# Tuning a nanobody against a response regulator receiver domain

The target is a response regulator receiver domain-containing protein from Cryptosporangium.

Target sequence: MTDGGGATGRSRRVLIVEDQPDLAALFTLQLQALGWRVDQVGTEAEAIQIAATEPPDAIIIDTLIPAADGQPLIDRLRAELAGRPCRLIISTIYEPSDFAGVDVDAVLTLPHHRAALEYALLAS

Starting nanobody, numbered sequentially along the chain: QVQLVESGGGLVQAGGSLRLSCAASGSIDDFLFMGWYRQAPGKQRELVAAIFMSDEIVYADSVKGRFTLSRDNAKNTVYLQMNSLKPEDTAVYYCNVFIRGSYWGQGTQVTVSS

This is the structural model for those sequences.
């Protein structure tokens, strides 16, 4: 089993922003298999609140589409995180280039492969 | 445009086995995953097992080592082999295909008696 813990050896926490509960359940199992503790919210507004009150080590956002400007959400999340280390990752059925103007740490195309997911969560 | 036909449910004693199958027809070339969810009375639907387009398979912790998901690529069919069945496995089992949203079968009842 691949160890997903940081320098302290503790499980890292990831927040999934996913409005489809059955898909969230699937992603949760993938992330838990990588050693992450997983929380899920269904809306961007809930994600912003969590970033402010219980900041995770990573946020995976599966609610953005290319037609909508995603940068305001990213700016708001970074503001609420207040400089705390947190990887912001877009998960999408679209091409990574469709999000080139959005300042995130990674863009993952579905379906998530274990290696790609692990790389996105841990690369710095 | 996607039709799912489930079969293989039934009544079985604890410790027994069942094999569920789900044949998918229609336009599934772009599926992200296929698999099985289950819902016991009064409970929320939960993931049992799923296979991704990449052939990666995930299982709920409660079924690991007892259930095996497999796929027949030629027939667009997934199978769930359920061994060492327990009363808590009693549920309606639903086949699921995810493309740009979920498609669901009608469900097949699995009942495990003590």
């Amino acid at each position: 089993m691949t160890d997903g813990g940081g320098a302290t050896g503790r499980s890292r926490r990831v927040l999934i922003v996913e409005d489809q509960p059955d898909l969230a359940a699937l992603f949760t199992l993938q992330l838990q298999a990588l050693g992450w503790r997983v929380d899920q919210v269904g809306t961007e507004a809930e994600a912003i609140q969590i970033a402010a009150t219980e900041p995770p080590d990573a946020i995976i956002i599966d609610t953005l589409i290319p037609a909508a400007d995603g940068q305001p959400l990213i700016d708001r999340l970074r503001a609420e995180l207040a400089g705390r280390p947190c990887r912001l990752i877009i998960s999408t059925i679209y091409e990574p280039s469709d999000f080139a103007g959005v300042d995130v740490d990674a863009v993952l195309t579905l379906p998530h492969h274990r290696a790609a997911l692990e790389y996105a969560l841990l690369a710095s | 445009q996607v039709q799912l036909v489930e079969s293989g449910g039934g009544l079985v004693q604890a410790g027994g086995s069942l094999r569920l199958s789900c044949a998918a027809s229609g336009s599934i070339d772009d599926f992200l995953f296929m698999g099985w969810y289950r819902q016991a009375p009064g409970k929320q639907r939960e993931l049992v097992a799923a296979i991704f387009m990449s052939d990666e398979i995930v299982y709920a912790d409660s079924v690991k080592g007892r259930f095996t998901l497999s796929r027949d690529n030629a027939k667009n069919t997934v199978y769930l082999q359920m061994n060492s069945l327990k009363p808590e496995d009693t549920a309606v089992y639903y086949c699921n295909v995810f493309i740009r949203g979920s498609y669901w079968g009608q469900g097949t009842q699995v009942t495990v008696s003590s």

Every structure and binding outcome here is computed rather than measured.

## CDR1 and CDR2

Problem 1: Binder Leu32 rests against target Leu110, while binder Asp55 has no steady partner. Would a Leu32→Ile + Asp55→Gly variant lose grip on the target?

Solution: No, its predicted grip stays about the same. Ile32 keeps target Leu110 and adds Pro111, but the starting design remains the parent sequence, the best so far and the base for the next round.

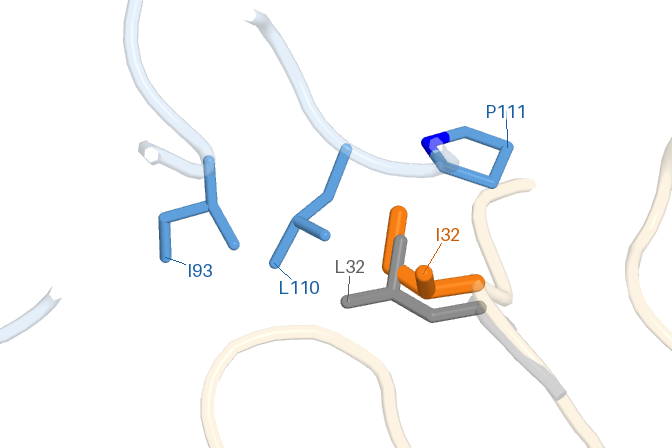
Leu32→Ile, with the old side chain gray, the new one orange, and target Ile93, Leu110 and Pro111 blue. Each close-up shows one of several predicted models, with close polar atoms joined by dashes; the text follows the consensus of the predictions, so the two can differ.

Problem 2: Binder Phe33 lies against target Leu23 and Leu26, and binder Ser54 grazes target His113. With Phe33→Asp + Ser54→Gln, would binding suffer?

Solution: Yes, predicted binding suffers badly, and no reliable pose emerges. A carboxylate facing leucines is a likely culprit, though the mutations are not separated.

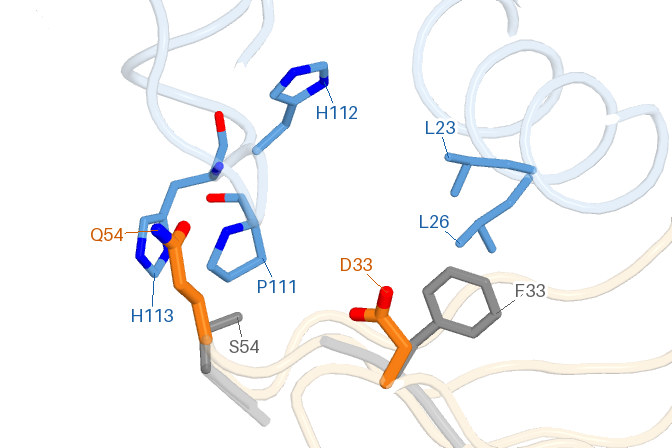
Phe33→Asp + Ser54→Gln overlaid on the parent's pose, near target Leu23, Leu26 and His113.

Problem 3: Binder Glu56 brushes target Gln30, His112, His113 and Arg114. Does Glu56→Thr strengthen binding?

Solution: No, predicted binding gets weaker, and the pose becomes uncertain. Glutamate's reach and negative charge may matter near target Arg114, even without close contact.

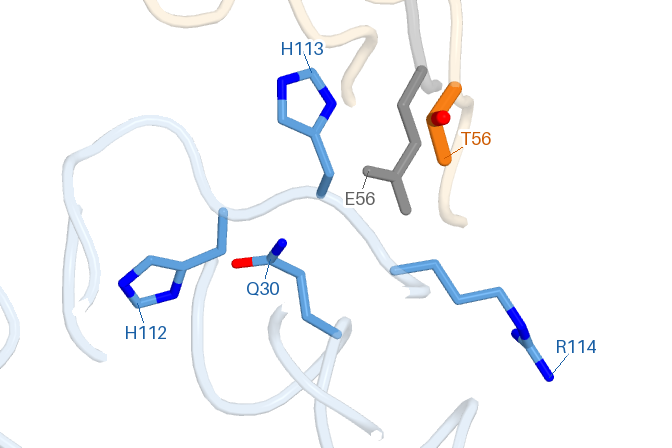
Glu56→Thr beside target Gln30, His112, His113 and Arg114.

Problem 4: Binder Phe52 touches target Leu26, Gln30 and Pro111. What happens to affinity with Phe52→Leu?

Solution: Predicted affinity rises sharply, and Leu52 joins the parent sequence. It keeps only target Leu26, but binder Val58 now meets target Leu29, and binder Ser102 hydrogen-bonds to target Asp22. A smaller side chain may let the whole nanobody settle against the target helix.

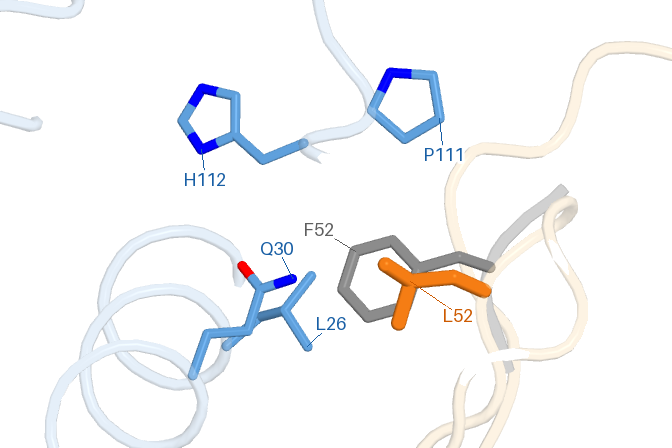
Phe52→Leu among target Leu26, Gln30 and Pro111.

## Along the target helix

Problem 5: Binder Phe98, in CDR3, covers target Gln20, Asp22 and Leu23. Is binding worse or better with Phe98→Glu?

Solution: Far worse in the prediction, with no dependable pose. Glutamate probably sacrifices hydrophobic contact while repelling target Asp22.

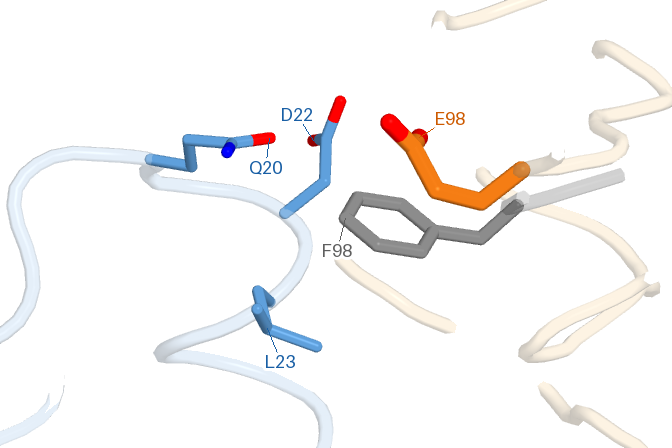
Phe98→Glu beside target Gln20, Asp22 and Leu23.

Problem 6: Binder Leu52 leans on target Leu26. Should we expect Leu52→Tyr to leave binding intact, or change it?

Solution: Expect a large change for the worse. Tyr52 touches target Leu26, Gln30 and Pro111, and even hydrogen-bonds to Gln30. Like phenylalanine, it may be too bulky for the surrounding interface to fit well, whatever it gains locally.

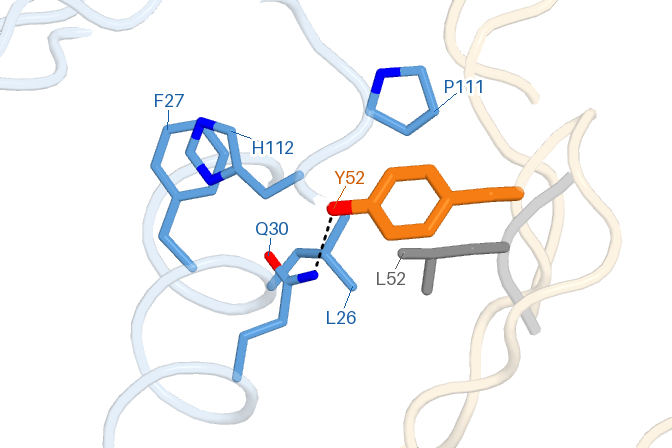
Leu52→Tyr among target Leu26, Gln30 and Pro111.

Problem 7: Binder Leu32 now contacts target Leu110 and Pro111, and binder Val58 contacts target Leu26 and Leu29. Would Leu32→Ile + Val58→Ala loosen the grip?

Solution: No, the modelled grip tightens, and both mutations enter the parent sequence. Ile32 keeps the same partners, Ala58 keeps target Leu29, and binder Glu56 gains contact with target His113. Trimming position 58 may ease CDR2's fit, but neither mutation is tested alone.

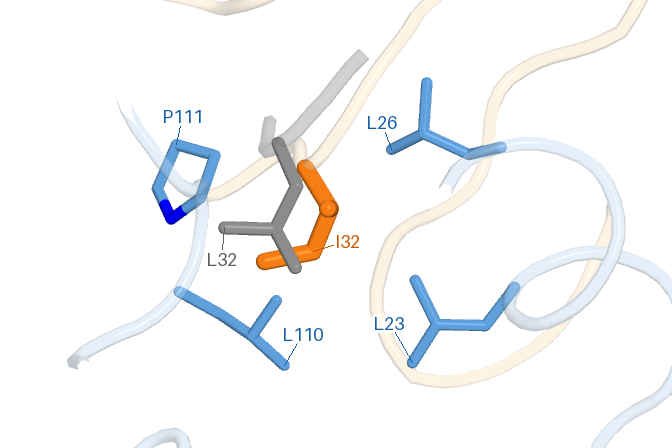
Leu32→Ile near target Leu110 and Pro111.

Problem 8: Binder Phe33 sits against target Asp22, Leu23 and Leu26, and binder Ala58 against target Leu29. With Phe33→Lys + Ala58→Asn, would binding suffer?

Solution: Yes, computed binding suffers greatly, and the nanobody cannot be placed reliably. Both mutations bring polar groups toward leucines, which probably outweighs any attraction between lysine and target Asp22.

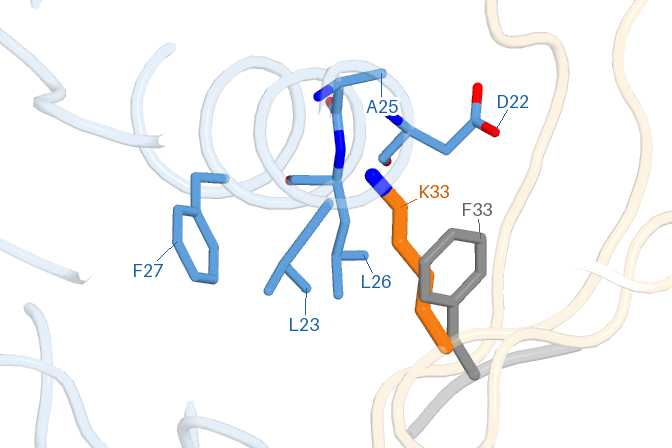
Phe33→Lys overlaid on the parent's pose, near target Asp22, Leu23 and Leu26.

Problem 9: Binder Phe33 has those same helix partners, while binder Glu56 touches target His113 and Arg114, hydrogen-bonding to the latter's backbone. Does Phe33→Ile + Glu56→Gln strengthen binding?

Solution: No, predicted binding gets much weaker, with no trustworthy pose. Losing the ring, the charge or both could be responsible.

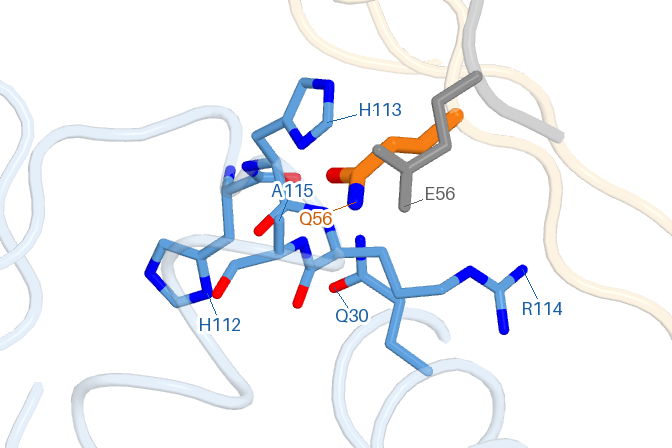
Glu56→Gln overlaid on the parent's pose, near target His113 and Arg114.

Problem 10: Binder Phe98 still spans target Gln20, Asp22 and Leu23. What happens to affinity with Phe98→Leu?

Solution: Predicted affinity falls steeply, and the pose is in doubt. Hydrophobicity alone seems insufficient here, suggesting that the broad, flat ring matters.

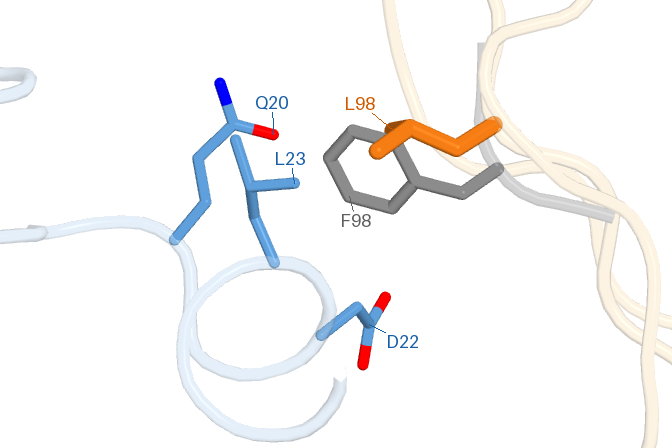
Phe98→Leu beside target Gln20, Asp22 and Leu23.

## Between the helix and the target loops

Problem 11: Binder Leu52 now bridges target Leu26 and Pro111. Is binding worse or better with Leu52→Ile?

Solution: Neither; predicted binding is about the same, so Leu52 stays. Ile52 holds only target Leu26, while binder Met53 reaches target Pro111 and His113, and binder Asp55 hydrogen-bonds to that histidine. These gains may offset the loss.

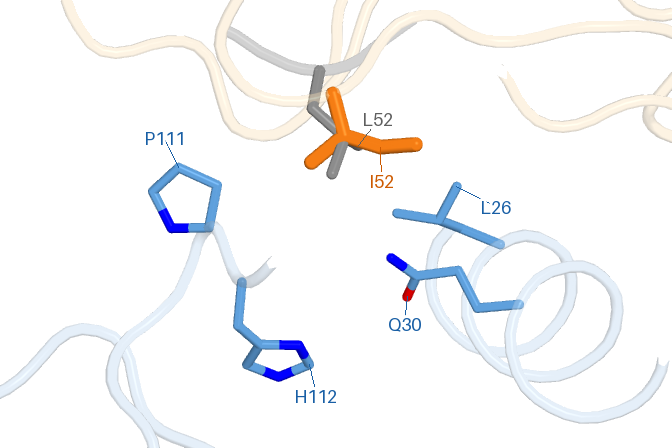
Leu52→Ile among target Leu26, Gln30 and Pro111.

Problem 12: The backbone of binder Ile57 hydrogen-bonds to target Arg114, and binder Arg100 skims target Gln20 and Ile93. Should we expect Ile57→Trp + Arg100→Ser to leave binding intact, or change it?

Solution: Expect a change for the worse. Trp57 has no lasting contact, and Ser100 only grazes target Gln20. The bulky tryptophan may shift the backbone out of bonding position, though serine could contribute to the loss.

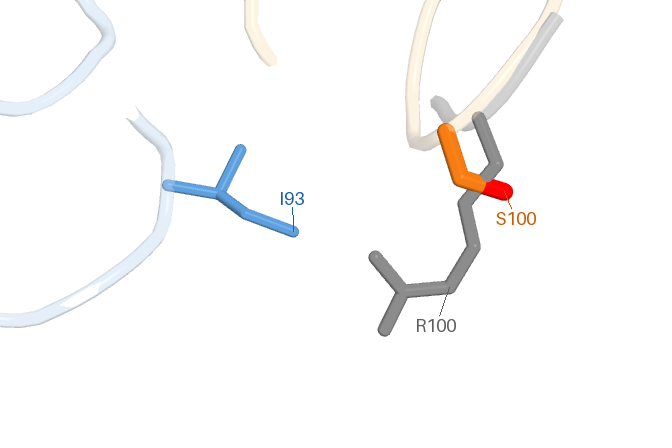
Arg100→Ser near target Ile93.

Problem 13: Binder Leu52 meets target Leu26 and Pro111, and binder Glu56 holds target His113 and Arg114. Would a Leu52→Phe + Glu56→Asp variant lose grip?

Solution: Yes, its predicted grip loosens drastically, leaving no clear pose. Round 4 already argues against Phe52, and aspartate may also be too short to reach target Arg114.

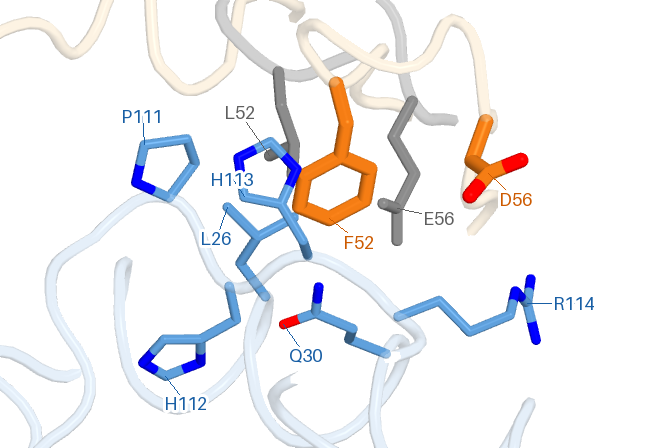
Leu52→Phe + Glu56→Asp with target Leu26, Pro111, His113 and Arg114.

Problem 14: Binder Ile32 touches target Leu110 and Pro111, and binder Phe98 covers target Gln20, Asp22 and Leu23. With Ile32→Tyr + Phe98→Met, would binding suffer?

Solution: Yes, modelled binding suffers heavily, and placement is unreliable. Removing the Phe98 ring could be enough, as in round 10, but tyrosine might also crowd the target loop.

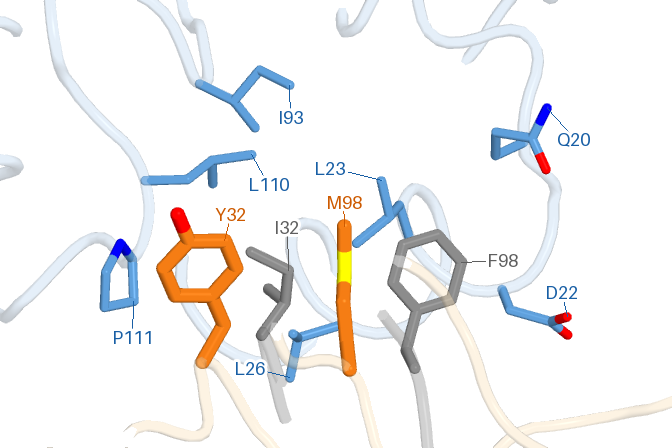
Ile32→Tyr + Phe98→Met with target Gln20, Asp22, Leu23, Leu110 and Pro111.

Problem 15: Binder Ile32 and Leu52 share target Pro111 and touch target Leu110 and Leu26, respectively. Does Ile32→Thr + Leu52→Val strengthen binding?

Solution: No, predicted binding weakens. Thr32 loses target Leu110 and Val52 loses target Pro111, although binder Met53 gains target Pro111, His112 and His113. The smaller side chains probably leave this hydrophobic patch underfilled.

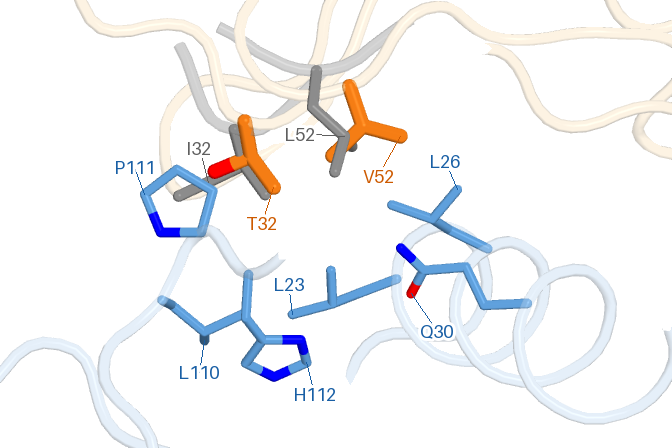
Ile32→Thr + Leu52→Val near target Leu26, Leu110 and Pro111.

## The rim and its neighbors

Problem 16: Binder Arg100 and Gly101 lightly touch target Gln20, and the arginine also brushes target Ile93. What happens to affinity with Arg100→Glu + Gly101→His?

Solution: Predicted affinity holds roughly steady, and the parent sequence is unchanged. Glu100 makes a backbone hydrogen bond to target Gln20, which His101 only grazes. Tolerance of a charge reversal suggests that these side chains contribute little.

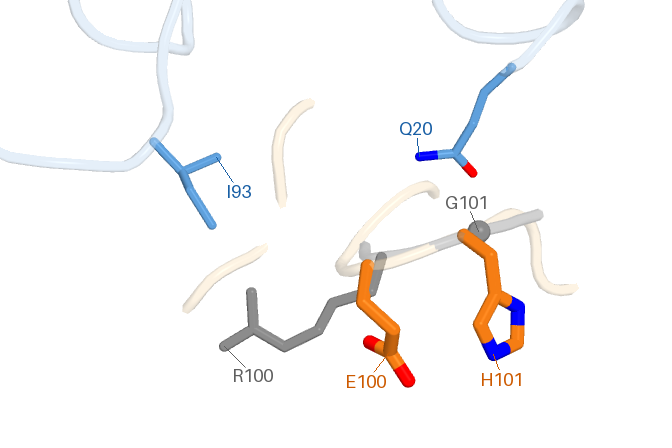
Arg100→Glu + Gly101→His near target Gln20 and Ile93.

Problem 17: Binder Met53 and Ser54, in CDR2, have no steady target partners. Is binding worse or better with Met53→Arg + Ser54→Asn?

Solution: Better, as modelled, and both join the parent sequence. Arg53 lies against target Pro111, while Asn54 hydrogen-bonds to the backbone of target His112 and touches target His113. Together they seem to anchor CDR2 to this loop.

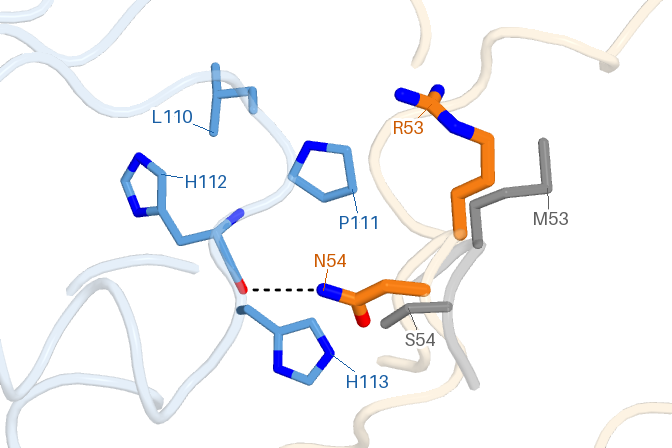
Met53→Arg + Ser54→Asn beside target Pro111, His112 and His113.

Problem 18: Binder Phe33 contacts target Asp22 and Leu26, and binder Glu56 still holds target His113 and Arg114. Should we expect Phe33→Trp + Glu56→His to leave binding intact, or change it?

Solution: Expect it to get much worse, with no convincing pose. Tryptophan may be too large, and histidine gives up glutamate's negative charge; either could explain the result.

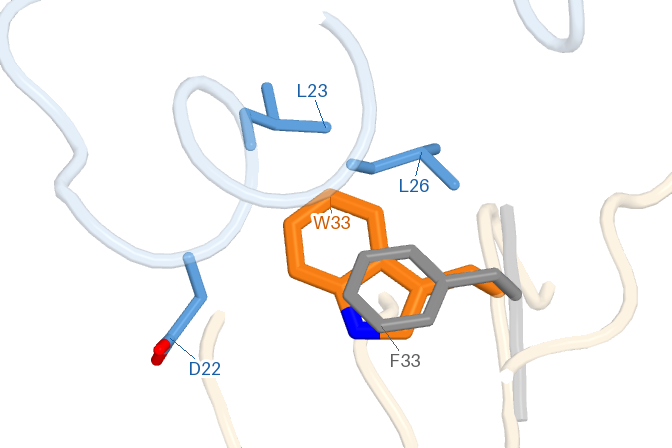
Phe33→Trp overlaid on the parent's pose, near target Asp22, Leu23 and Leu26.

Problem 19: Binder Ile32 rests on target Leu110 and Pro111, and binder Asn54 engages target His112 and His113. Would Ile32→Phe + Asn54→Tyr loosen the grip?

Solution: Yes, the predicted grip loosens greatly. Phe32 adds target Leu23 and Leu26, and Tyr54 spreads across target Pro111, His112 and His113, hydrogen-bonding to the histidines' backbone. Yet binder Tyr37 loses its packing against target Asp22, as does binder Glu56 against target His113. The rings may wedge the interface apart.

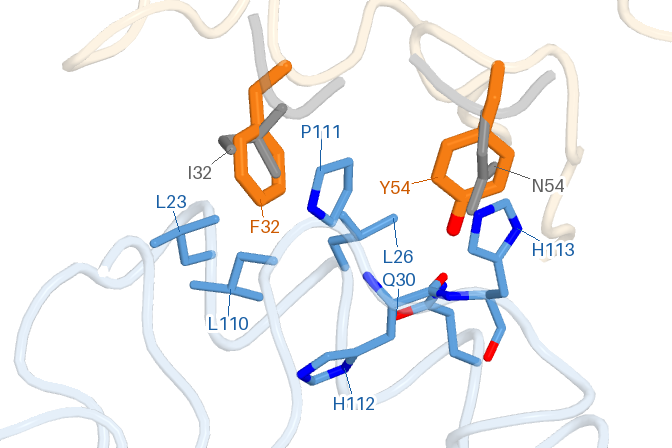
Ile32→Phe + Asn54→Tyr with target Leu23, Leu26 and Leu110 through His113.

## The whole interface

The best design comes from round 17 and carries Leu32→Ile + Phe52→Leu + Met53→Arg + Ser54→Asn + Val58→Ala. It is predicted to bind far better than the start, with a confidently modelled interface.

Final sequence: QVQLVESGGGLVQAGGSLRLSCAASGSIDDFIFMGWYRQAPGKQRELVAAILRNDEIAYADSVKGRFTLSRDNAKNTVYLQMNSLKPEDTAVYYCNVFIRGSYWGQGTQVTVSS

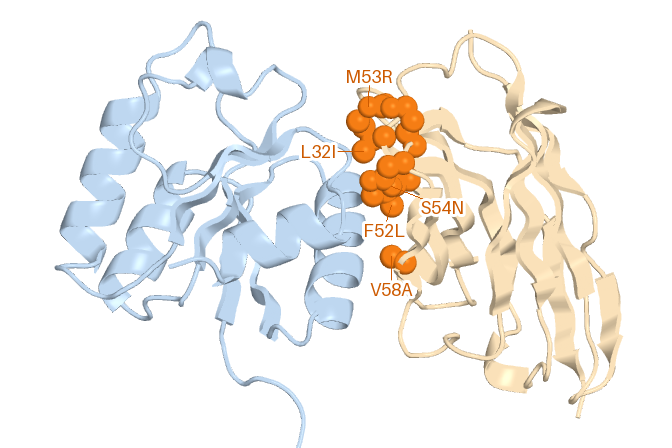
The final complex, with the target pale blue, the binder pale orange and the mutated side chains as orange spheres.

Along the target helix, the predictions favor keeping binder Phe33 and Phe98. The case for Phe98 is firmer, since Phe33 is only ever mutated alongside another residue. Binder Leu47 and a small Ala58 cover target Leu29. Binder Tyr37, Arg45, Ser102 and Trp104 surround target Asp22, with Arg45 forming a salt bridge, although these four and Leu47 are never varied.

Between the helix and the target's Leu110–Pro111 stretch, they favor medium aliphatic side chains: isoleucine or leucine at binder positions 32 and 52. Along target Pro111 through Arg114, they favor the binder's Arg53 and Asn54 pair and a long, acidic Glu56. Binder positions 100 and 101 look more forgiving.

The predictions argue against aromatic rings at binder position 52, and less directly at 32, and against charged replacements for Phe33 or Phe98. Above all, they favor side chains that let the whole interface fit over bulky ones that only add local contacts.